A phenylalanine sits on a helical stretch of the target, a phosphate ABC transporter substrate-binding protein from Rhodoferax sp. Leucine, alanine, serine and arginine side chains lie around it, making a site of mixed apolar and polar character.

Target sequence: MTCMSRICIGLLTSLLALGSGHADVFVIASSDAPLQMVDIKDVQSLYMGRRRALKVGGQVQATDLPRNHPLRELFYTQLTGMSVAQVNSYWARLLFSGQSTPPITMADESNMAAYLKRTPSALGYASGPPAPSSGLKVVMVLKSASDATQGNAP

Starting design, an 88-residue minibinder: MKEKDVLALKKFLKIQYIGLGNPEVTQEDIEAIVKEAEKKIEKPPSDEALQEAMKFAVGKYFSPELAEEFSNFMKLLTPEEIENVPDD

The two are predicted to dock like this:
């Protein structure tokens, strides 16, 4: 048996696994943030411009990734069920009518994480849980539909 | 005569450029596409035709993604919001 045959089989298996999707999004804040856990309606209200504050923690600065970033798309899908195009159109309408200002856009996940570490009043998100001593904490997990089918049957 | 839809396009593109920091939108392109749209409002075949022409132009000048966002944006506006677009 040649090494080429085994490599091809392994690559095909890996491609099939990529199709199964693992899509949790972690809503994060500074470890110094006064809030411990938030619920999905609070996060929706902040990121869709309906509110600028939480009852715990006061004013919250929502942060975002660039408009075409895959994690941003996943975040809004899990948070709201809206496509990126719908979210972008929604924010364009809010700015058009002067109703709100959008979250502050960070260049990437690293820049968002750095901003959150130094800004206890900020909220953001990540593709995975931050390291325990990173200066960040998880305040909510947005579960994918795939997790709902993984044997957690009621 | 001014068409509120063309003014809404202009403001939508200014929001992309200034308010949302969309890197594909520049001031020069906004002025060019608005000038072309203004020429078409003199004899538009219908309101739907004008909006389709504007959507096509946004896709051509910028991207299909921004054209879709513009189309969705126009559907979200109320008649009041469209009518209240300032002339400048």
């Amino acid at each position: 048996m040649t090494c080429m045959s085994r490599i091809c089989i392994g690559l095909l298996t890996s491609l099939l696994a990529l199709g199964s999707g693992h899509a949790d999004v972690f809503v994060i804040a500074s470890s110094d943030a006064p809030l411990q856990m938030v619920d999905i309606k609070d996060v929706q209200s902040l990121y869709m411009g309906r509110r600028r504050a939480l009852k715990v923690g006061g004013q919250v600065q929502a942060t975002d990734l660039p408009r075409n970033h895959p994690l941003r798309e996943l975040f809004y899908t899990q948070l709201t069920g809206m496509s990126v195009a719908q979210v972008n159109s929604y924010w364009a309408r809010l700015l058009f009518s002067g109703q709100s200002t959008p979250p502050i856009t960070m260049a990437d996940e690293s820049n968002m994480a750095a901003y959150l570490k130094r800004t206890p009043s900020a909220l953001g998100y990540a593709s995975g849980p931050p390291a325990p001593s990173s200066g960040l904490k998880v305040v909510m997990v947005l579960k994918s539909a795939s997790d709902a089918t993984q044997g957690n049957a009621p | 005569m001014k068409e509120k839809d063309v003014l809404a396009l202009k403001k939508f593109l200014k929001i992309q450029y200034i308010g949302l920091g969309n890197p594909e939108v520049t001031q020069e392109d906004i002025e060019a596409i608005v000038k072309e749209a203004e020429k078409k409002i003199e004899k538009p075949p219908s309101d739907e035709a004008l909006q389709e022409a504007m959507k096509f132009a946004v896709g051509k000048y910028f991207s299909p993604e921004l054209a879709e966002e513009f189309s969705n944006f126009m559907k979200l506006l109320t008649p009041e919001e469209i009518e209240n677009v300032p002339d400048d």

All structures and binding effects here were predicted by a model and are not experimental findings. Each step altered the incumbent, the best design up to that point, and was compared with it. The starting design had no reliable pose on the target.

## Step 1: I18E and G19S

The predicted annotation for I18E with G19S was affinity-reducing. Both substitutions added polarity to the binder's first helix, one as a carboxylate and the other as a hydroxyl. Neither the start nor the variant docked convincingly, so contacts could not explain the result. The pair was dropped.

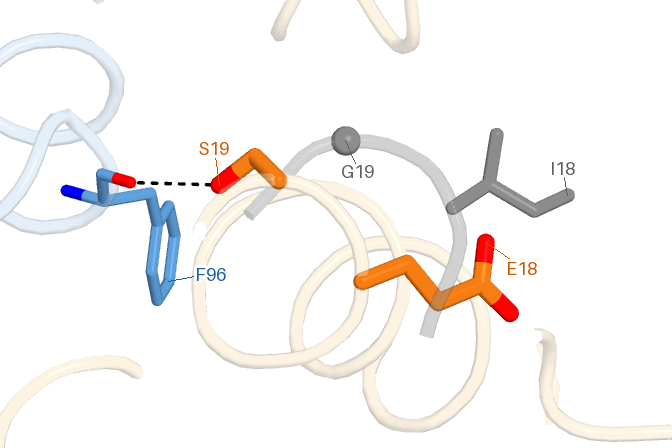
I18E and G19S near target F96, with the old binder laid onto the new pose; old side chains are gray, new ones orange and target residues blue. Dashes in these pictures mark polar contacts in a single prediction; the discussion ignores those that don't recur across predictions.

## Step 2: Q16Y

With Q16Y, the binder was predicted to bind the target less tightly. An aromatic ring replaced a flexible amide in the first helix. The placement on the target was uncertain both before and after, leaving no interaction to blame. The starting design remained the incumbent.

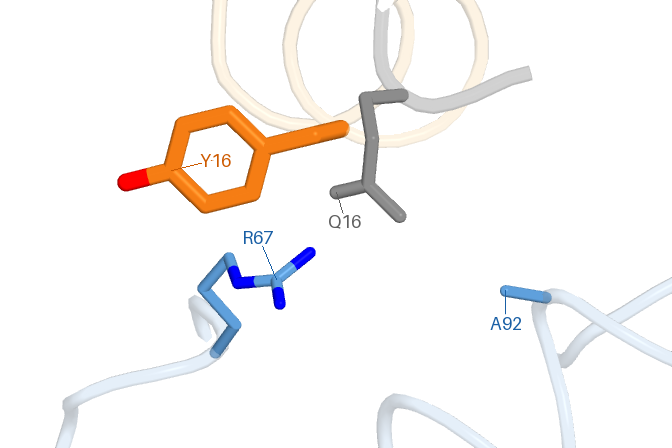
Q16Y with target R67 and A92.

## Step 3: A57L

Taken on its own, A57L appeared in the model to favor binding. The binder now settled into a credible pose, although L57, in its third helix, made no lasting contact with the target. The effect was therefore probably indirect: the larger hydrophobic side chain may have firmed up the binder's own helical packing. A57L was carried forward.

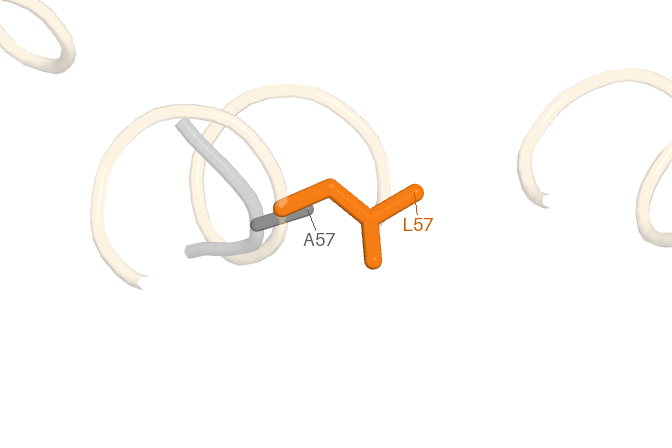
A57L, with no target residue close enough to be drawn.

## Step 4: G19L and P44A

G19L with P44A left the binder's predicted hold on the target tighter than the incumbent's. G19, in the first helix, had only grazed target L95 and P102, whereas L19 packed against L95. Loop position 44 had no persistent target contact as either proline or alanine.

Leucine offers hydrophobic surface that glycine lacks and also suits a helix better, making G19L the plausible contributor. The two substitutions were not tested apart, however, so neither could be credited. Both were kept.

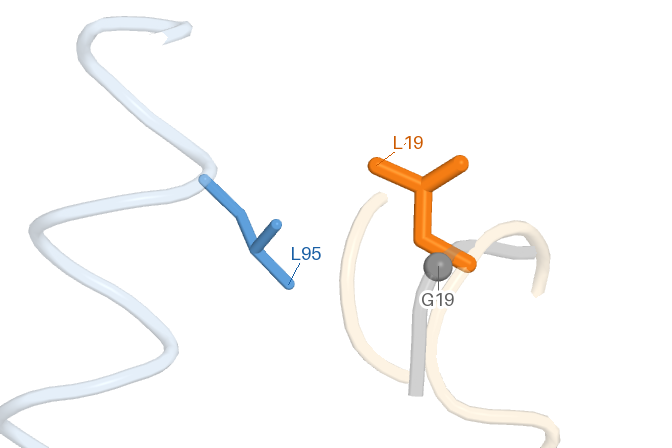
G19L with target L95.

## Step 5: K11R and E69Q

The predicted annotation for K11R with E69Q was strongly affinity-reducing. In the incumbent, K11 of the first helix lay against target F96 and hydrogen-bonded to its backbone. E69, in the fourth helix, formed a salt bridge with target R67, packed against A85 and N88, and hydrogen-bonded to N88 and, through backbone, to S89.

The variant had no dependable pose. Glutamine lacks the charge for that salt bridge, and arginine's broad tip may have fitted poorly where lysine sat. Either or both could have been responsible, and the pair was discarded.

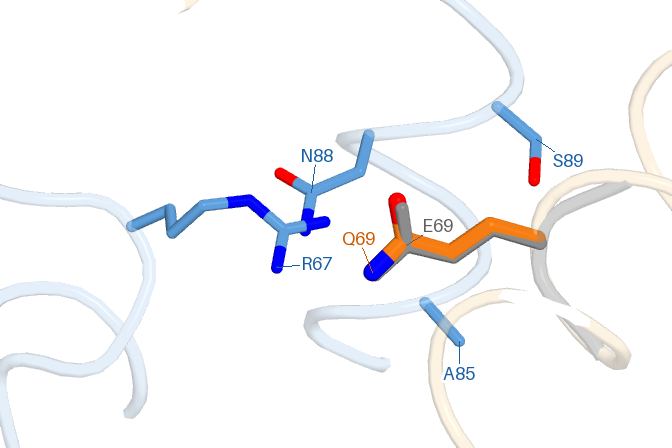
E69Q with target R67, A85, N88 and S89, the variant laid onto the earlier design's pose.

## Step 6: Q16M

With Q16M, the binder was predicted to bind much less tightly. Q16 had only brushed target R67 and A92, yet with methionine the model could no longer place the binder reliably. Such light contacts did not account for so large a loss, though tyrosine had also fared worse here. Q16 was retained.

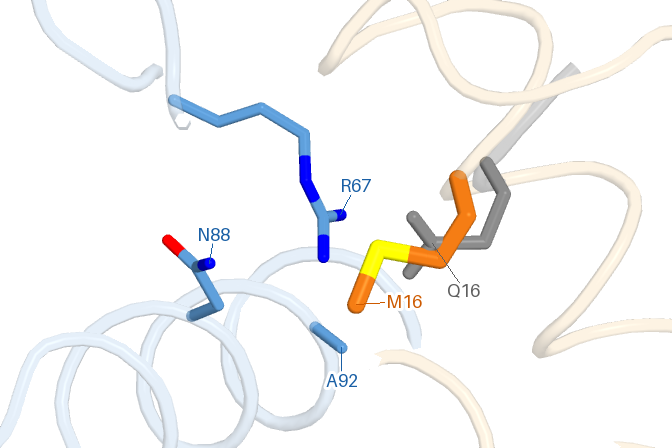
Q16M with target R67, N88 and A92.

## Step 7: N72L

Taken on its own, N72L was computed to favor binding. N72, in the fourth helix, had made only glancing contact with target A85, Q86 and S89, while L72 packed against A85. An alanine methyl group offers an amide nothing to hydrogen-bond with, so leucine was probably the better partner. Its greater helix propensity may also have helped. N72L joined the incumbent.

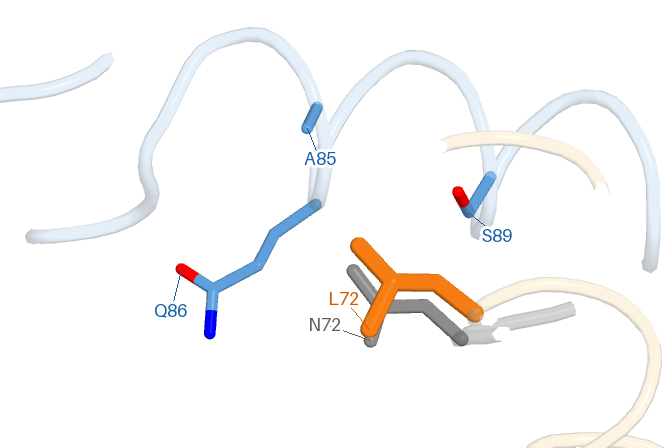
N72L with target A85, Q86 and S89.

## Step 8: F73K

F73K left the predicted hold on the target far looser. The ring of F73, also in the fourth helix, had rested against target A92, R93 and F96, and with lysine no trustworthy pose remained. The substitution removed a broad apolar surface and introduced a positive charge near the target's arginine, both likely costs. It was rejected.

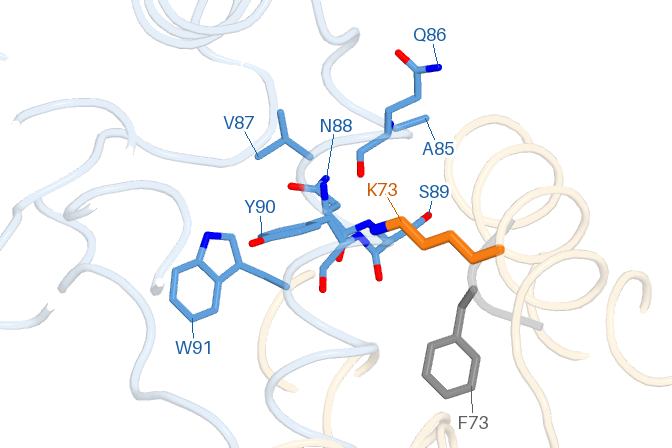
F73K with target residues A85 through W91, the variant laid onto the earlier design's pose.

## Step 9: I15K

The predicted annotation for I15K was strongly affinity-reducing. From the first helix, I15 had packed against target L95 and F96, whereas the lysine variant failed to dock convincingly. These hydrophobic neighbors could offer little to compensate a buried charge, which probably made lysine a poor fit. I15 stayed.

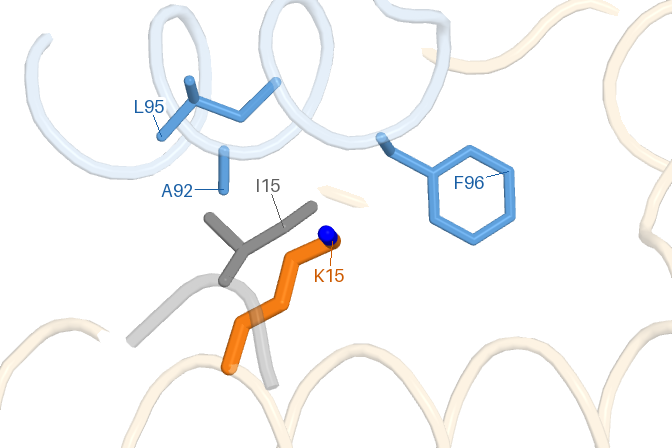
I15K with target A92, L95 and F96.

## Step 10: V85W

With V85W, the binder was expected to bind much less tightly. V85, in a loop near the binder's C-terminus, had packed against target F96. Tryptophan did so too, but binder A8 lost its own contact with that ring. The bulky indole may have crowded a space shared by several small and medium side chains. Valine was kept.

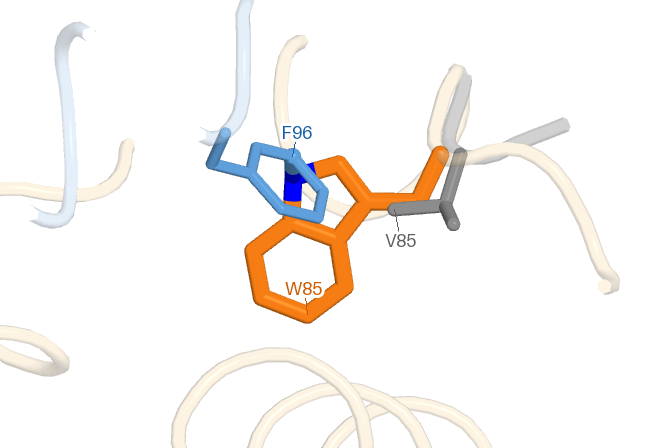
V85W with target F96.

## Step 11: P86E

Taken on its own, P86E appeared to favor binding in the prediction. Neither proline nor glutamate at this loop position made sustained contact with the target, but binder E81, in the fifth helix, gained a hydrogen bond to target S97. Removing proline's backbone constraint may have let the neighboring segment settle more favorably. P86E was carried forward.

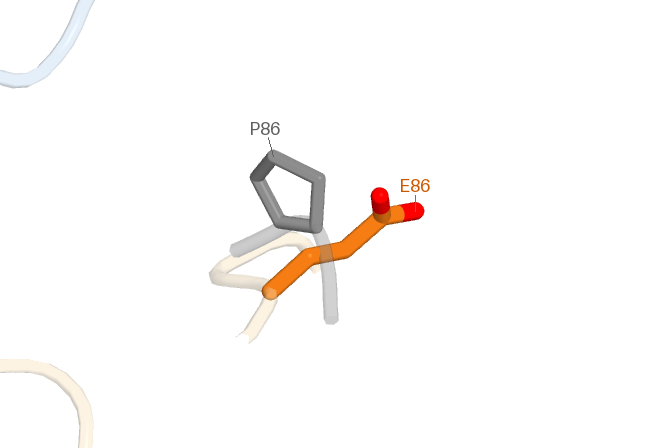
P86E, with no target residue near enough to be drawn.

## Step 12: I15W

I15W left the modelled hold on the target far looser than the incumbent's. Tryptophan preserved isoleucine's packing on target L95 but not on F96. Binder K11 also lost its hydrogen bond to the F96 backbone, and binder E81 lost its bond to S97.

Alongside I15K, this suggested that position 15 needed a side chain both apolar and compact, since hydrophobicity alone did not suffice. The incumbent was unchanged.

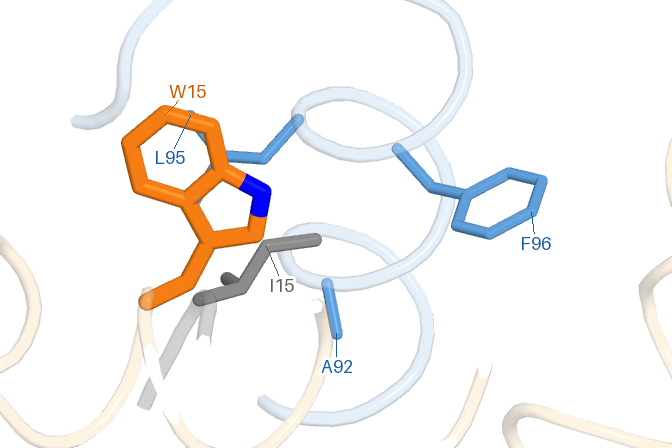
I15W with target A92, L95 and F96.

## Step 13: L77D

The predicted annotation for L77D was strongly affinity-reducing. L77, in the loop after the fourth helix, had packed against target F96, while aspartate merely skimmed R93. The pose shifted, binder E81 lost both its salt bridge with target R93 and its hydrogen bond to S97, and binder V85 came away from F96.

The leucine had apparently helped anchor this whole end of the binder, a role that a short, charged side chain could not fill. L77D was set aside.

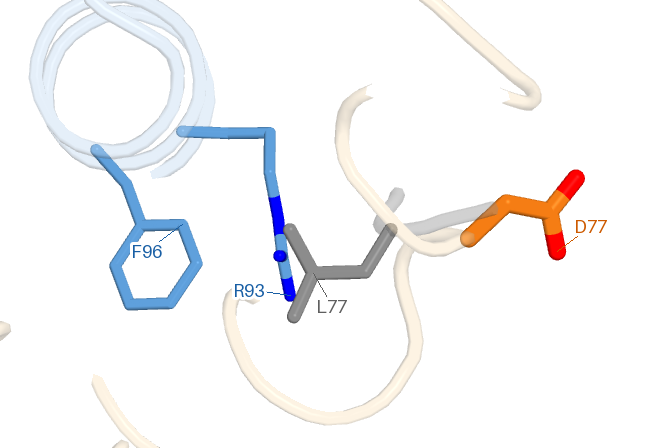
L77D with target R93 and F96.

## Step 14: Q16E

With Q16E, the binder was predicted to bind less tightly. In place of glutamine's faint contacts with target R67 and A92, glutamate formed a salt bridge with R67, but the hydrogen bond from binder E81 to target S97 disappeared. R67 already had an acidic partner in binder E69, so another may have added little. The contacts did not make clear why glutamine outperformed aromatic, apolar and acidic replacements alike. Q16E was not adopted.

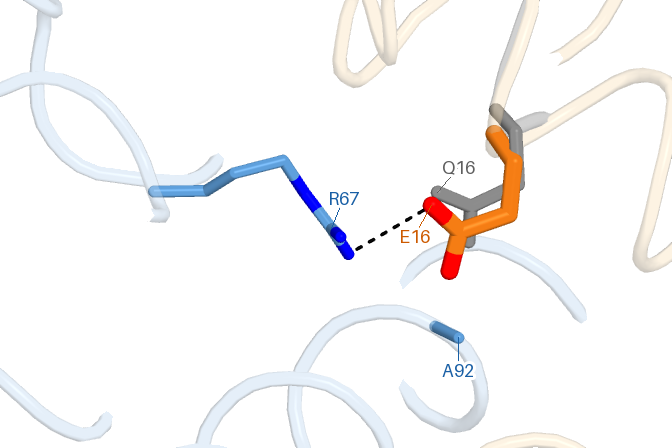
Q16E with target R67 and A92.

## Step 15: Q16E and Q51V

Taken together, Q16E and Q51V were computed to disfavor binding. E16 again formed a salt bridge with target R67, and the bond between binder E81 and target S97 was again lost. Position 51, in the third helix, had no stable target contact as glutamine or valine. The outcome resembled that of Q16E alone, with no sign of rescue by Q51V, and both were dropped.

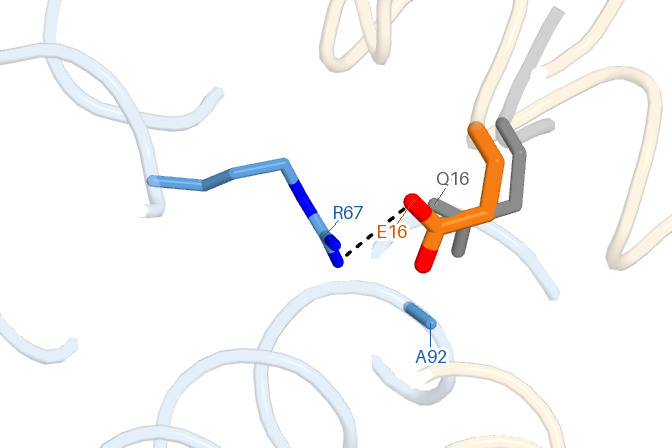
Q16E in the double variant, with target R67 and A92.

## The resulting design

The best design was the incumbent from step 11, carrying G19L, P44A, A57L, N72L and P86E. It was predicted to bind far better than the start, with a confidently modelled interface.

Final sequence: MKEKDVLALKKFLKIQYILLGNPEVTQEDIEAIVKEAEKKIEKAPSDEALQEAMKFLVGKYFSPELAEEFSLFMKLLTPEEIENVEDD

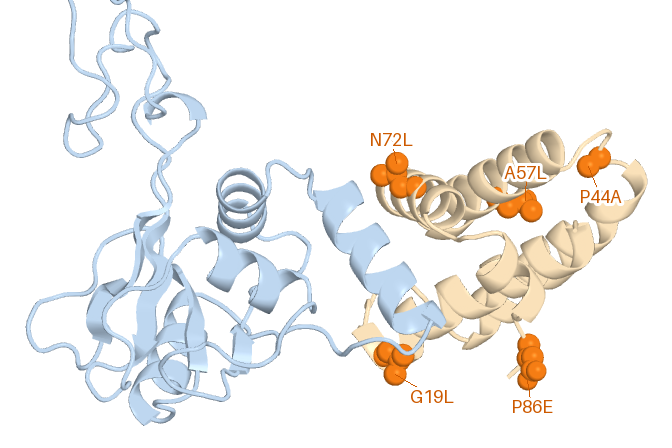
The whole final complex, with the target pale blue, the binder pale orange and side chains that differ from the start as orange spheres.

## What the predictions favored

The predictions favored a close-fitting, largely hydrophobic shell around target F96, formed by binder A8, K11, I15, F73, L77 and V85. They preferred compact aliphatic side chains at 15 and 85, phenylalanine at 73 and leucine at 77. Binder I15, L19 and L20 covered target L95, and F12 met A92. Binder L72 lay against target A85 and Q86, and L76 against S89 and R93. Of these binder positions, 8, 12, 20 and 76 were never varied.

Polar contacts complemented this core. Binder E24 and E69 paired with target R67, which N22 also touched. Binder E81 engaged target R93 and S97, while K11 reached the F96 backbone. Leucine at 57 and glutamate at 86 were favored without steady target contact, probably through the binder's own conformation.

The predictions argued against charge at binder positions 15, 73 and 77, tryptophan at 15 and 85, and changing K11 and E69 together. They also favored keeping Q16, even over a replacement that gained a salt bridge.